# Editing a minibinder against a Nocardia DUF4878 domain-containing protein

The binder covered a face of β-strands and adjoining loops on a DUF4878 domain-containing protein from Nocardia. This surface combined small polar residues, exposed hydrophobic side chains and several acidic groups. All structures and binding effects described here came from a structure prediction model, not from experiments.

Target sequence: MAVVSGCSNSPALLPDSPERAVRDHIAAAGAGDVATLRRLACGNLAEQMAVRSDEQVRTAFNRFYEPKPDKFSASAPTGDSVSVLGFYTGVTDLDIAFDTEQHGRWQVCEVRKGNGVFGPRPGPFP

Starting binder, 92 residues: GVEVLRKYYKNTVVRIESEKLSPEYKQQLKNLAKDLVKEAIDLAKKGKLTEKNVDEAADRVFKKSGLTSDFQKMFLKKLGKVAAKRYEESQQ

Predicted starting complex, target first:
């Protein structure tokens, strides 16, 4: 009966580091867990999701992180922002970068995929 | 030729400038990129620009810099691998 109290609105589930935010975001994308994707998002990424239905968001992230990045490294902070670089073992032509921000806990504000350091498209939304 | 490596360096600088990083951190990345691309050009002129050789060059460049950031090291090693690949593709 208290199903509402079991909702994942708990702040304790929000990430405590930039790398954790990125890992949780990728996991939610792979699971089709749109509610979690929305909770973990900030900035442009959140704005893009806000104007889309759950099904549109799910479709946009469908296999977006296949292959999955297997190593991450976080920059030094600039204010409340940290850049996280993702690395694909054995795939030279693929890189991924995330903008994260601390809003109490950490959230993912942008994702960019590319082939090295050339300007990648801004994530799963056109 | 080696002009593909110089173009790649210029594009890398543009990417670094677009990141949400402090000016000091950006300058450190640009210095690392510059030094690595110089090593890559030298390797290319000797016919030795391979992924292995450029990875070793990235290790040397990073060690000489005195920097300790894993982020900067990962960035530099990725830059080297892409540089070697871009150069190899240009040699067709």
């Amino acid at each position: 009966m208290a199903v509402v109290s079991g909702c994942s609105n708990s702040p304790a589930l929000l990430p405590d580091s930039p790398e954790r935010a990125v890992r949780d975001h990728i996991a939610a994308a792979g699971a089709g867990d749109v509610a979690t994707l929305r909770r973990l998002a900030c900035g442009n990424l959140a704005e893009q999701m806000a104007v889309r239905s759950d099904e549109q968001v799910r479709t946009a992230f469908n296999r977006f992180y296949e292959p999955k990045p297997d190593k991450f490294s976080a920059s030094a902070p600039t204010g409340d922002s940290v850049s996280v670089l993702g690395f694909y073992t054995g795939v030279t032509d693929l890189d991924i970068a995330f903008d994260t921000e601390q809003h109490g806990r950490w959230q993912v504000c942008e994702v960019r995929k590319g082939n090295g350091v050339f300007g990648p498209r801004p994530g799963p939304f056109p | 030729g080696v002009e593909v490596l110089r173009k790649y360096y210029k594009n890398t600088v543009v990417r670094i400038e677009s990141e949400k990083l402090s000016p000091e951190y950006k300058q450190q990345l640009k210095n690392l990129a510059k030094d690595l691309v110089k090593e890559a050009i030298d390797l290319a002129k000797k016919g030795k620009l391979t992924e292995k050789n450029v990875d070793e060059a990235a290790d040397r460049v990073f060690k000489k810099s005195g920097l300790t950031s894993d982020f900067q090291k990962m960035f530099l090693k990725k830059l080297g691998k892409v540089a070697a690949k871009r150069y190899e593709e240009s040699q067709q």

Each design was made from, and compared with, the best so far, called the baseline. All edits were in the binder.

## 1. Positions 22, 51, 71 and 74

The first design combined p.Ser22Tyr, p.Glu51Ser, p.Phe71His and p.Met74Leu. On the target, Ser22 had hydrogen-bonded to Thr78 through backbone, Glu51 had grazed Thr92, Phe71 had covered Ser73–Ser75, Ser83 and Leu85, and Met74 had touched Lys71 and Phe87.

The set was predicted to destabilize the complex greatly and was discarded. No reliable pose emerged. Polar histidine may have suited the broad Phe71 site poorly, but no edit was isolated.

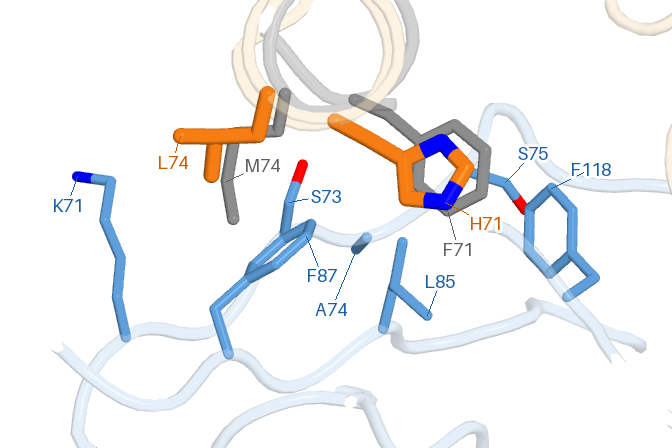
Edits p.Phe71His and p.Met74Leu near target Ser73, Leu85 and Phe87, with old side chains gray, new ones orange and target residues blue. Throughout, dashed lines are the polar contacts of just the one model drawn; only those that persist from model to model count as bonds in the text.

## 2. Positions 15 and 74

Edits p.Arg15Gln and p.Met74Phe replaced an arginine resting on target Val117 and the methionine beside target Lys71 and Phe87.

By the model, this design was less likely to bind, and it was dropped. Its placement was uncertain, leaving the cause unresolved.

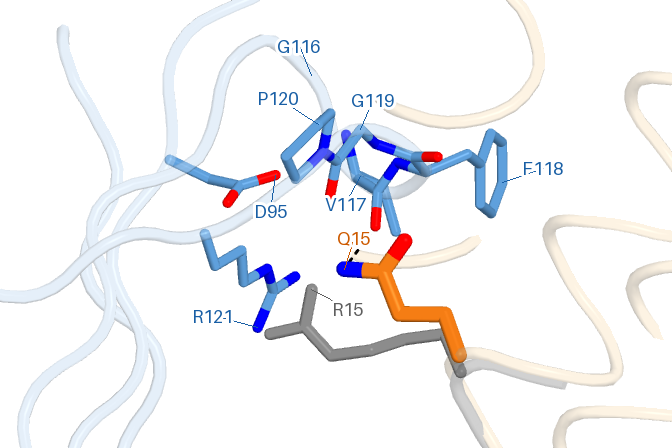
Edit p.Arg15Gln near target Asp95, Val117 and Phe118.

## 3. Positions 21 and 51

Here p.Leu21Ser accompanied p.Glu51His. Loop residue Leu21 had only brushed target Ser75, Thr78 and Ser83, and Glu51 had grazed target Thr92.

Binding became far less likely, by the model, so the baseline stood. The binder could not be placed reliably, a loss those faint contacts did not explain.

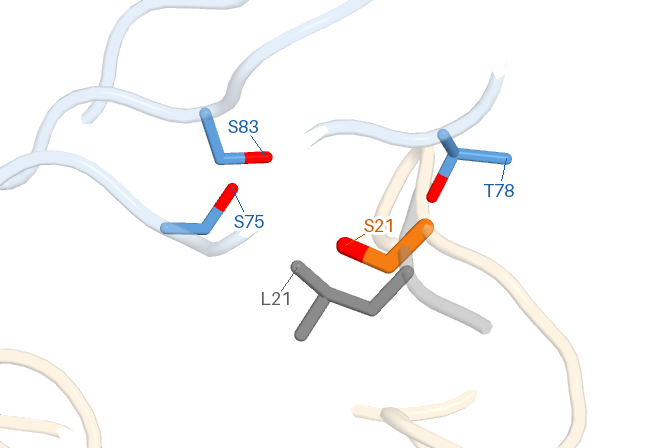
Edit p.Leu21Ser near target Ser75, Thr78 and Ser83.

## 4. Position 21

Edit p.Leu21Tyr put an aromatic ring in place of the same loosely contacting leucine.

It was predicted to stabilize the complex and entered the baseline. Tyr21 lay against target Ser75, while binder Lys20, Lys78 and Arg86 gained polar contacts with target Thr78, Val91 and Asp93, respectively. The larger side chain probably bridged a gap to the target.

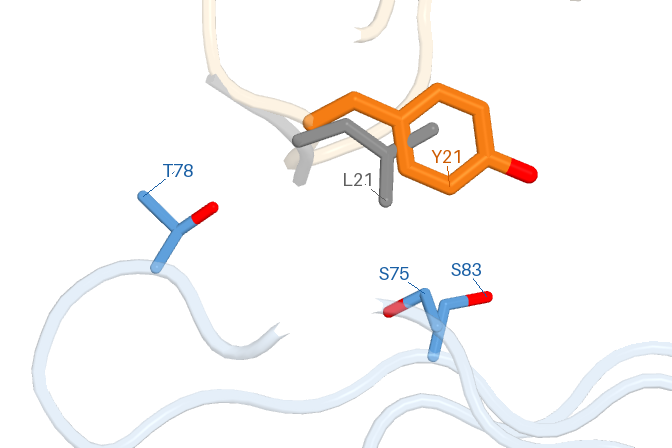
Edit p.Leu21Tyr beside target Ser75, Thr78 and Ser83.

## 5. Positions 22 and 86

This design paired p.Ser22Asp with p.Arg86Pro. Ser22 had made its backbone bond with target Thr78, while Arg86 had formed a salt bridge with target Asp93 and hydrogen-bonded to the target's Asn115 backbone.

Severe destabilization was predicted, and neither edit was kept. There was no dependable pose. Proline removes the positive charge and may have distorted helix 4, although the aspartate could also have contributed.

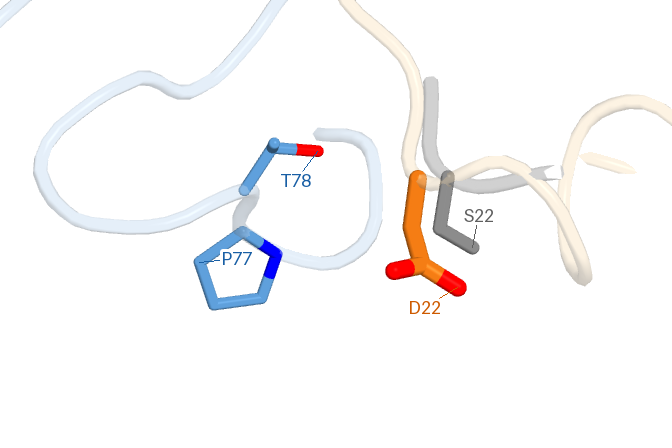
Edit p.Ser22Asp near target Pro77 and Thr78.

## 6. Positions 71 and 78

Edits p.Phe71Tyr and p.Lys78His both lay in helix 4. Phe71 had covered target Ser73–Ser75 and Leu85. Lys78 had rested on target Phe87 and hydrogen-bonded to the backbone of target Val91, Thr92 and Leu94.

The pair was more likely to bind, by the model, and became the baseline. Tyr71 kept the ring's contacts and added target Ser83. His78 stayed on target Phe87 and traded the backbone bonds for packing and a hydrogen bond with target Asp95. Rings bearing polar groups may suit this mixed surface, though credit could not be divided.

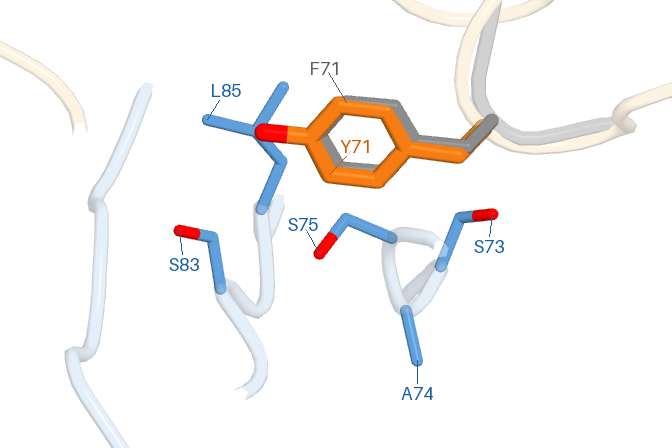
Edit p.Phe71Tyr against target Ser73–Ser75, Ser83 and Leu85.

## 7. Position 86

Edit p.Arg86Gln neutralized the arginine that engaged target Asp93 and Asn115.

The model predicted a less stable complex, and arginine was retained. Gln86 made no lasting target contact, probably lacking both the reach and the charge for this acidic loop.

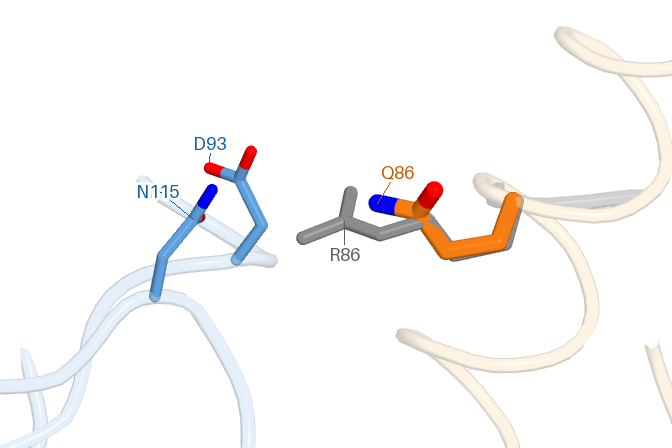
Edit p.Arg86Gln near target Asp93 and Asn115.

## 8. Position 20

With p.Lys20Met, an uncharged side chain of similar length replaced the lysine paired with target Glu101.

This design was much less likely to bind, by the model, and was set aside. Met20 lay against target Asp99, and the salt bridge was gone. Positive charge therefore appeared important beside these two acids.

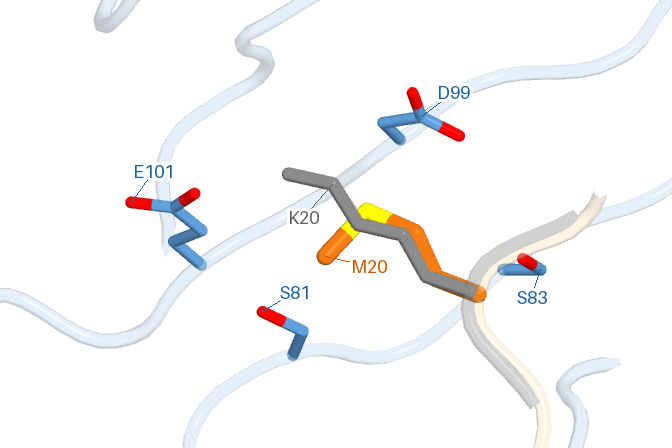
Edit p.Lys20Met near target Asp99 and Glu101.

## 9. Position 75

Edit p.Phe75Trp enlarged a ring nestled against target Leu85 and Val117.

It was predicted to destabilize the complex sharply and was not adopted. Trp75 kept only the Leu85 contact. Binder Arg15 gained a hydrogen bond to target Gly119, while binder Tyr25 lost one to target Ala76. The indole may have been too bulky, shifting the surrounding interface.

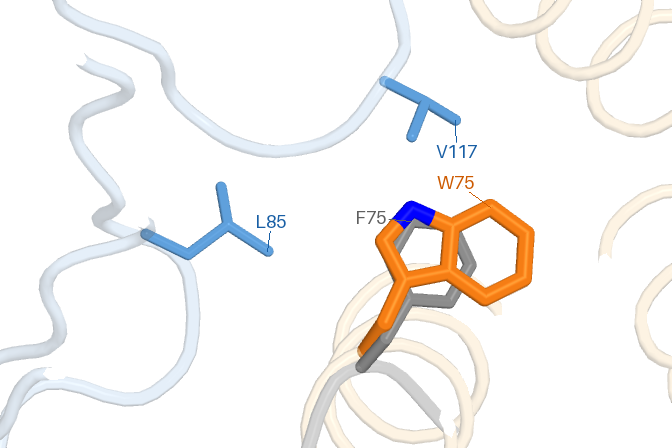
Edit p.Phe75Trp beside target Leu85 and Val117.

## 10. Positions 15, 18, 21 and 25

This design combined p.Arg15Trp, p.Ser18Arg, p.Tyr21Leu and p.Tyr25Glu. Arg15 had formed a salt bridge with target Asp95 and contacted target Val117 and the like-charged Arg121. Ser18 had lacked a steady partner, Tyr21 had touched target Ser75, and Tyr25 had engaged target Ser75 and Ala76.

Together they were predicted to stabilize the complex and were carried forward, undoing the edit from design 4. Trp15 packed against target Leu85 and Phe118 and hydrogen-bonded to the latter's backbone. Arg18 sat near the like-charged target Arg112, while Leu21 and Glu25 made only glancing contacts. Covering the hydrophobic patch with tryptophan plausibly outweighed the losses, but that edit was not tested alone.

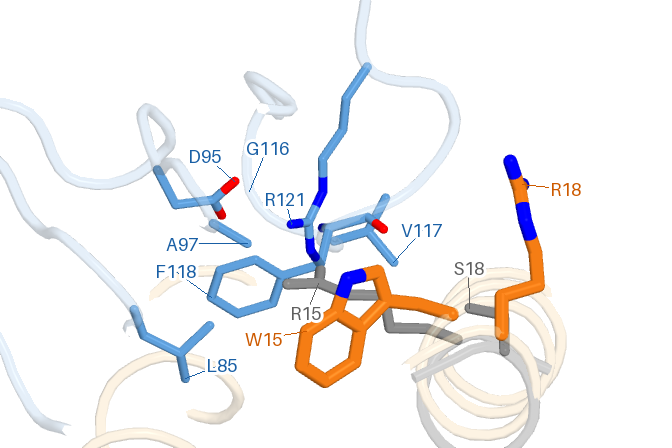
Edits p.Arg15Trp and p.Ser18Arg near target Leu85, Asp95, Phe118 and Arg121.

## 11. Position 8

Edit p.Tyr8Leu replaced a helix 1 tyrosine that lay on target Gly116 and Val117 and hydrogen-bonded to the Gly116 backbone.

Predicted stability was essentially unchanged, and the baseline stayed. Leu8 touched only Val117, suggesting that hydrophobic contact sufficed without the hydrogen bond.

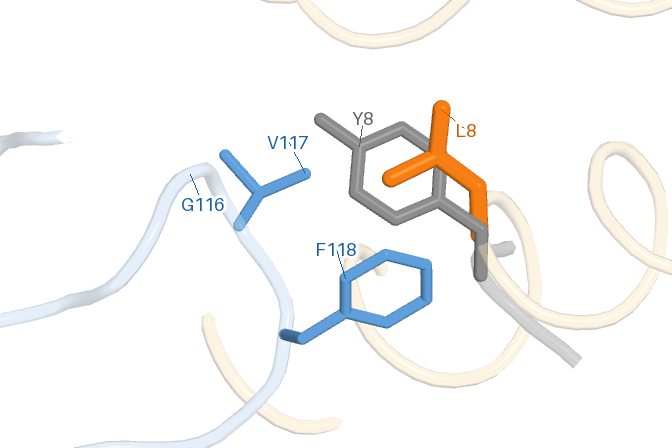
Edit p.Tyr8Leu beside target Gly116, Val117 and Phe118.

## 12. Positions 31 and 87

Edits p.Asn31Asp and p.Tyr87Trp changed two helical residues with no persistent target contact.

The design was about as likely to bind, by the model, and was not taken forward. Neither new side chain engaged the target, which probably explained the tolerance.

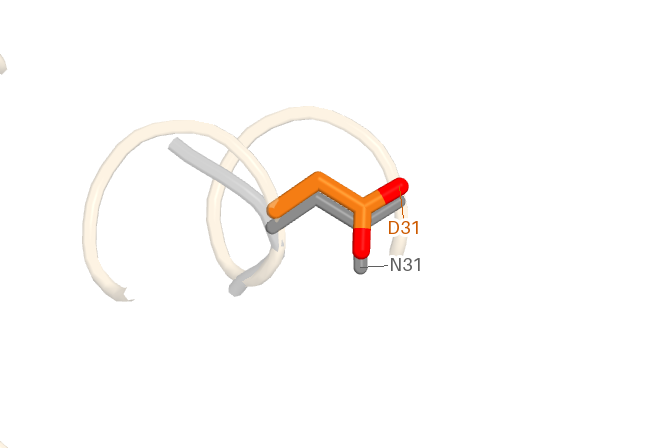
Edit p.Asn31Asp, with no target residue close enough to draw.

## 13. Positions 85 and 86

Here p.Lys85Ser joined p.Arg86Gln. Both original residues had formed salt bridges with target Asp93; Lys85 had also touched target Thr92, and Arg86 had bonded to target Asn115.

A large loss of stability was predicted, and both edits were rejected. Neither replacement held a target contact. The drop exceeded that for p.Arg86Gln alone, suggesting that Lys85 also mattered, although the baselines differed.

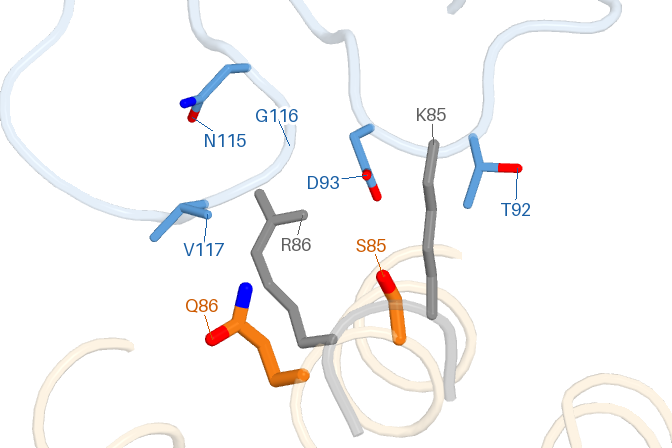
Edits p.Lys85Ser and p.Arg86Gln near target Thr92, Asp93 and Asn115.

## 14. Positions 54 and 74

Edit p.Val54Ile, at a helix 3 position without steady target contact, came with p.Met74Lys, where methionine had rested on target Phe87.

By the model, this pair was more likely to bind, and it became the baseline. Lys74 still lay on Phe87, and Ile54 remained off the interface. Lysine's hydrocarbon stem can stand in for methionine, but the contacts did not explain the gain.

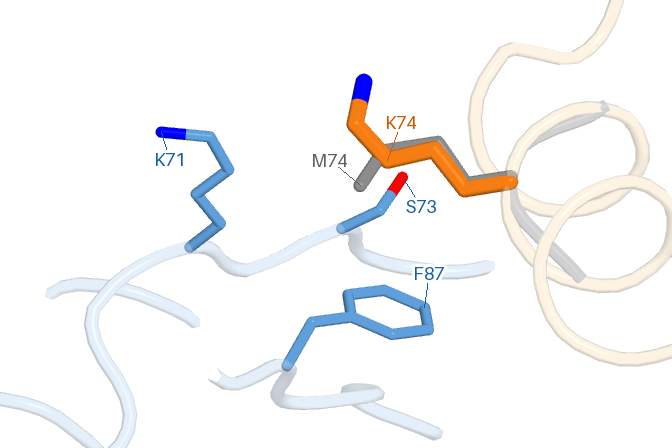
Edit p.Met74Lys near target Lys71, Ser73 and Phe87.

## 15. Positions 12 and 75

This design combined p.Thr12Ala and p.Phe75Trp. Thr12 had skimmed target Val117, and Phe75 now rested on target Phe118.

The complex was predicted to be far less stable, so the baseline held. Ala12 had no steady contact, Trp75 touched target Leu85 instead, and binder Trp15 lost its hold on target Phe118. As in design 9, excess bulk at position 75 was the likely cause.

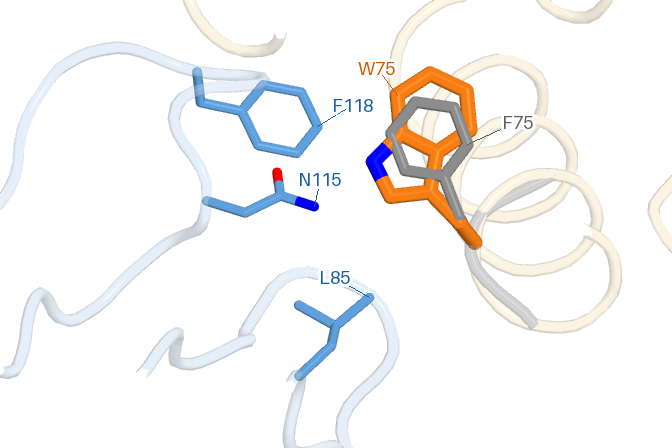
Edit p.Phe75Trp near target Leu85, Asn115 and Phe118.

## 16. Positions 15, 22, 75 and 85

Edits p.Trp15Arg, p.Ser22Thr, p.Phe75Leu and p.Lys85Asn were made together. On the target, Trp15 had engaged Leu85 and Phe118, Ser22 had bonded to Thr78, Phe75 had touched Phe118, and Lys85 had contacted Thr92 and Asp93.

The model rated binding much less likely, and the design was discarded. No trustworthy pose was found. Removing two rings and a salt bridge may have weakened several anchors at once.

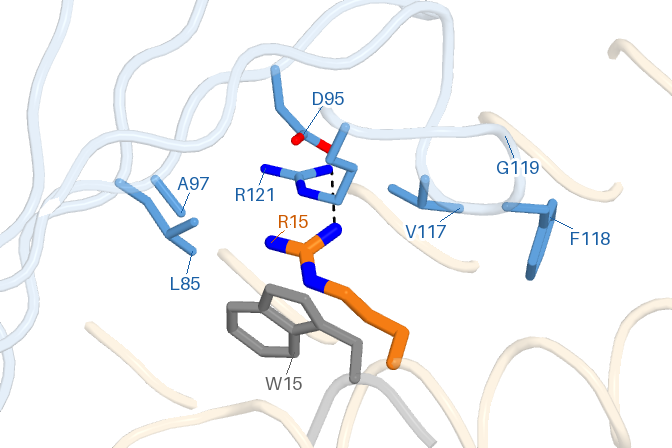
Edit p.Trp15Arg near target Leu85, Asp95 and Phe118.

## 17. Positions 15 and 71

Edits p.Trp15Asp and p.Tyr71Thr replaced the tryptophan on target Leu85 and Phe118 and the tyrosine spanning target Ser73–Ser75, Ser83 and Leu85.

They were predicted to destabilize the complex heavily and were not kept. The binder's position was again uncertain. Small polar residues probably left target Leu85 poorly covered, and Asp15 may have repelled target Asp95.

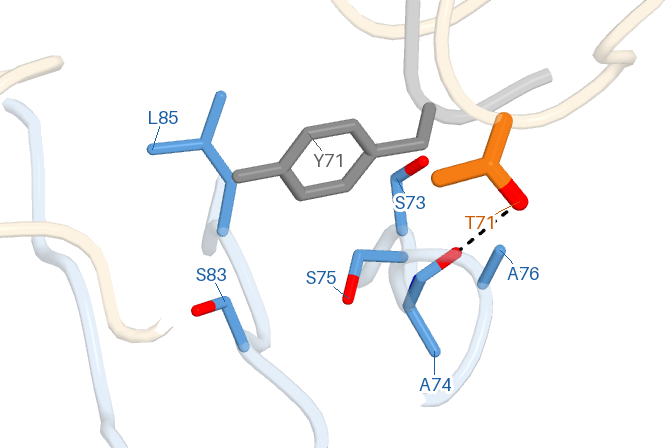
Edit p.Tyr71Thr near target Ser73–Ala76, Ser83 and Leu85.

## The resulting binder

Design 14 was the best overall. It had a confidently modelled interface and was far more likely to bind than the start, by the model. It carried p.Arg15Trp, p.Ser18Arg, p.Tyr25Glu, p.Val54Ile, p.Phe71Tyr, p.Met74Lys and p.Lys78His.

Final sequence: GVEVLRKYYKNTVVWIEREKLSPEEKQQLKNLAKDLVKEAIDLAKKGKLTEKNIDEAADRVFKKSGLTSDYQKKFLKHLGKVAAKRYEESQQ

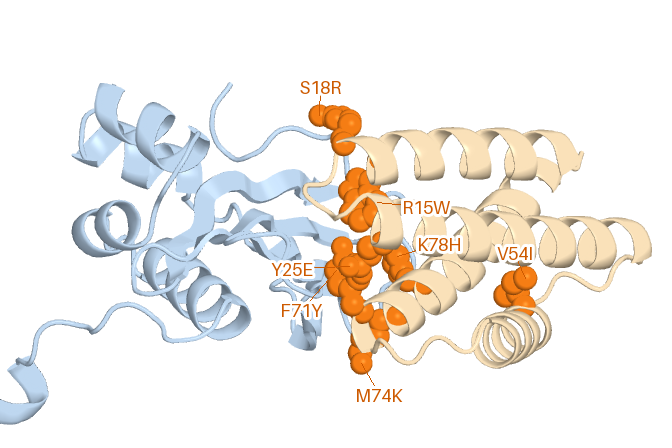
The final complex, with the target pale blue, the binder pale orange and side chains differing from the start as orange spheres.

## What the predictions favored

The predictions favored aromatic cover over the target's strands and hydrophobic loop: binder Trp15 on Leu85 and Phe118, Tyr71 across Ser73–Ser75, Ser83 and Leu85, Phe75 on Phe118, and His78 on Phe87 and Asp95. Support for Trp15, Tyr71 and His78 came only from combined edits. Binder position 8 accepted tyrosine or leucine against target Val117, and lysine served at position 74 against target Phe87.

Around this core, the model preferred long, positive side chains facing the target's acids: binder Lys20 for Glu101, and binder Lys85 and Arg86 for Asp93. It disfavored neutralizing these charges, enlarging Phe75 to tryptophan, or replacing the rings at positions 15 and 71 together with small polar residues.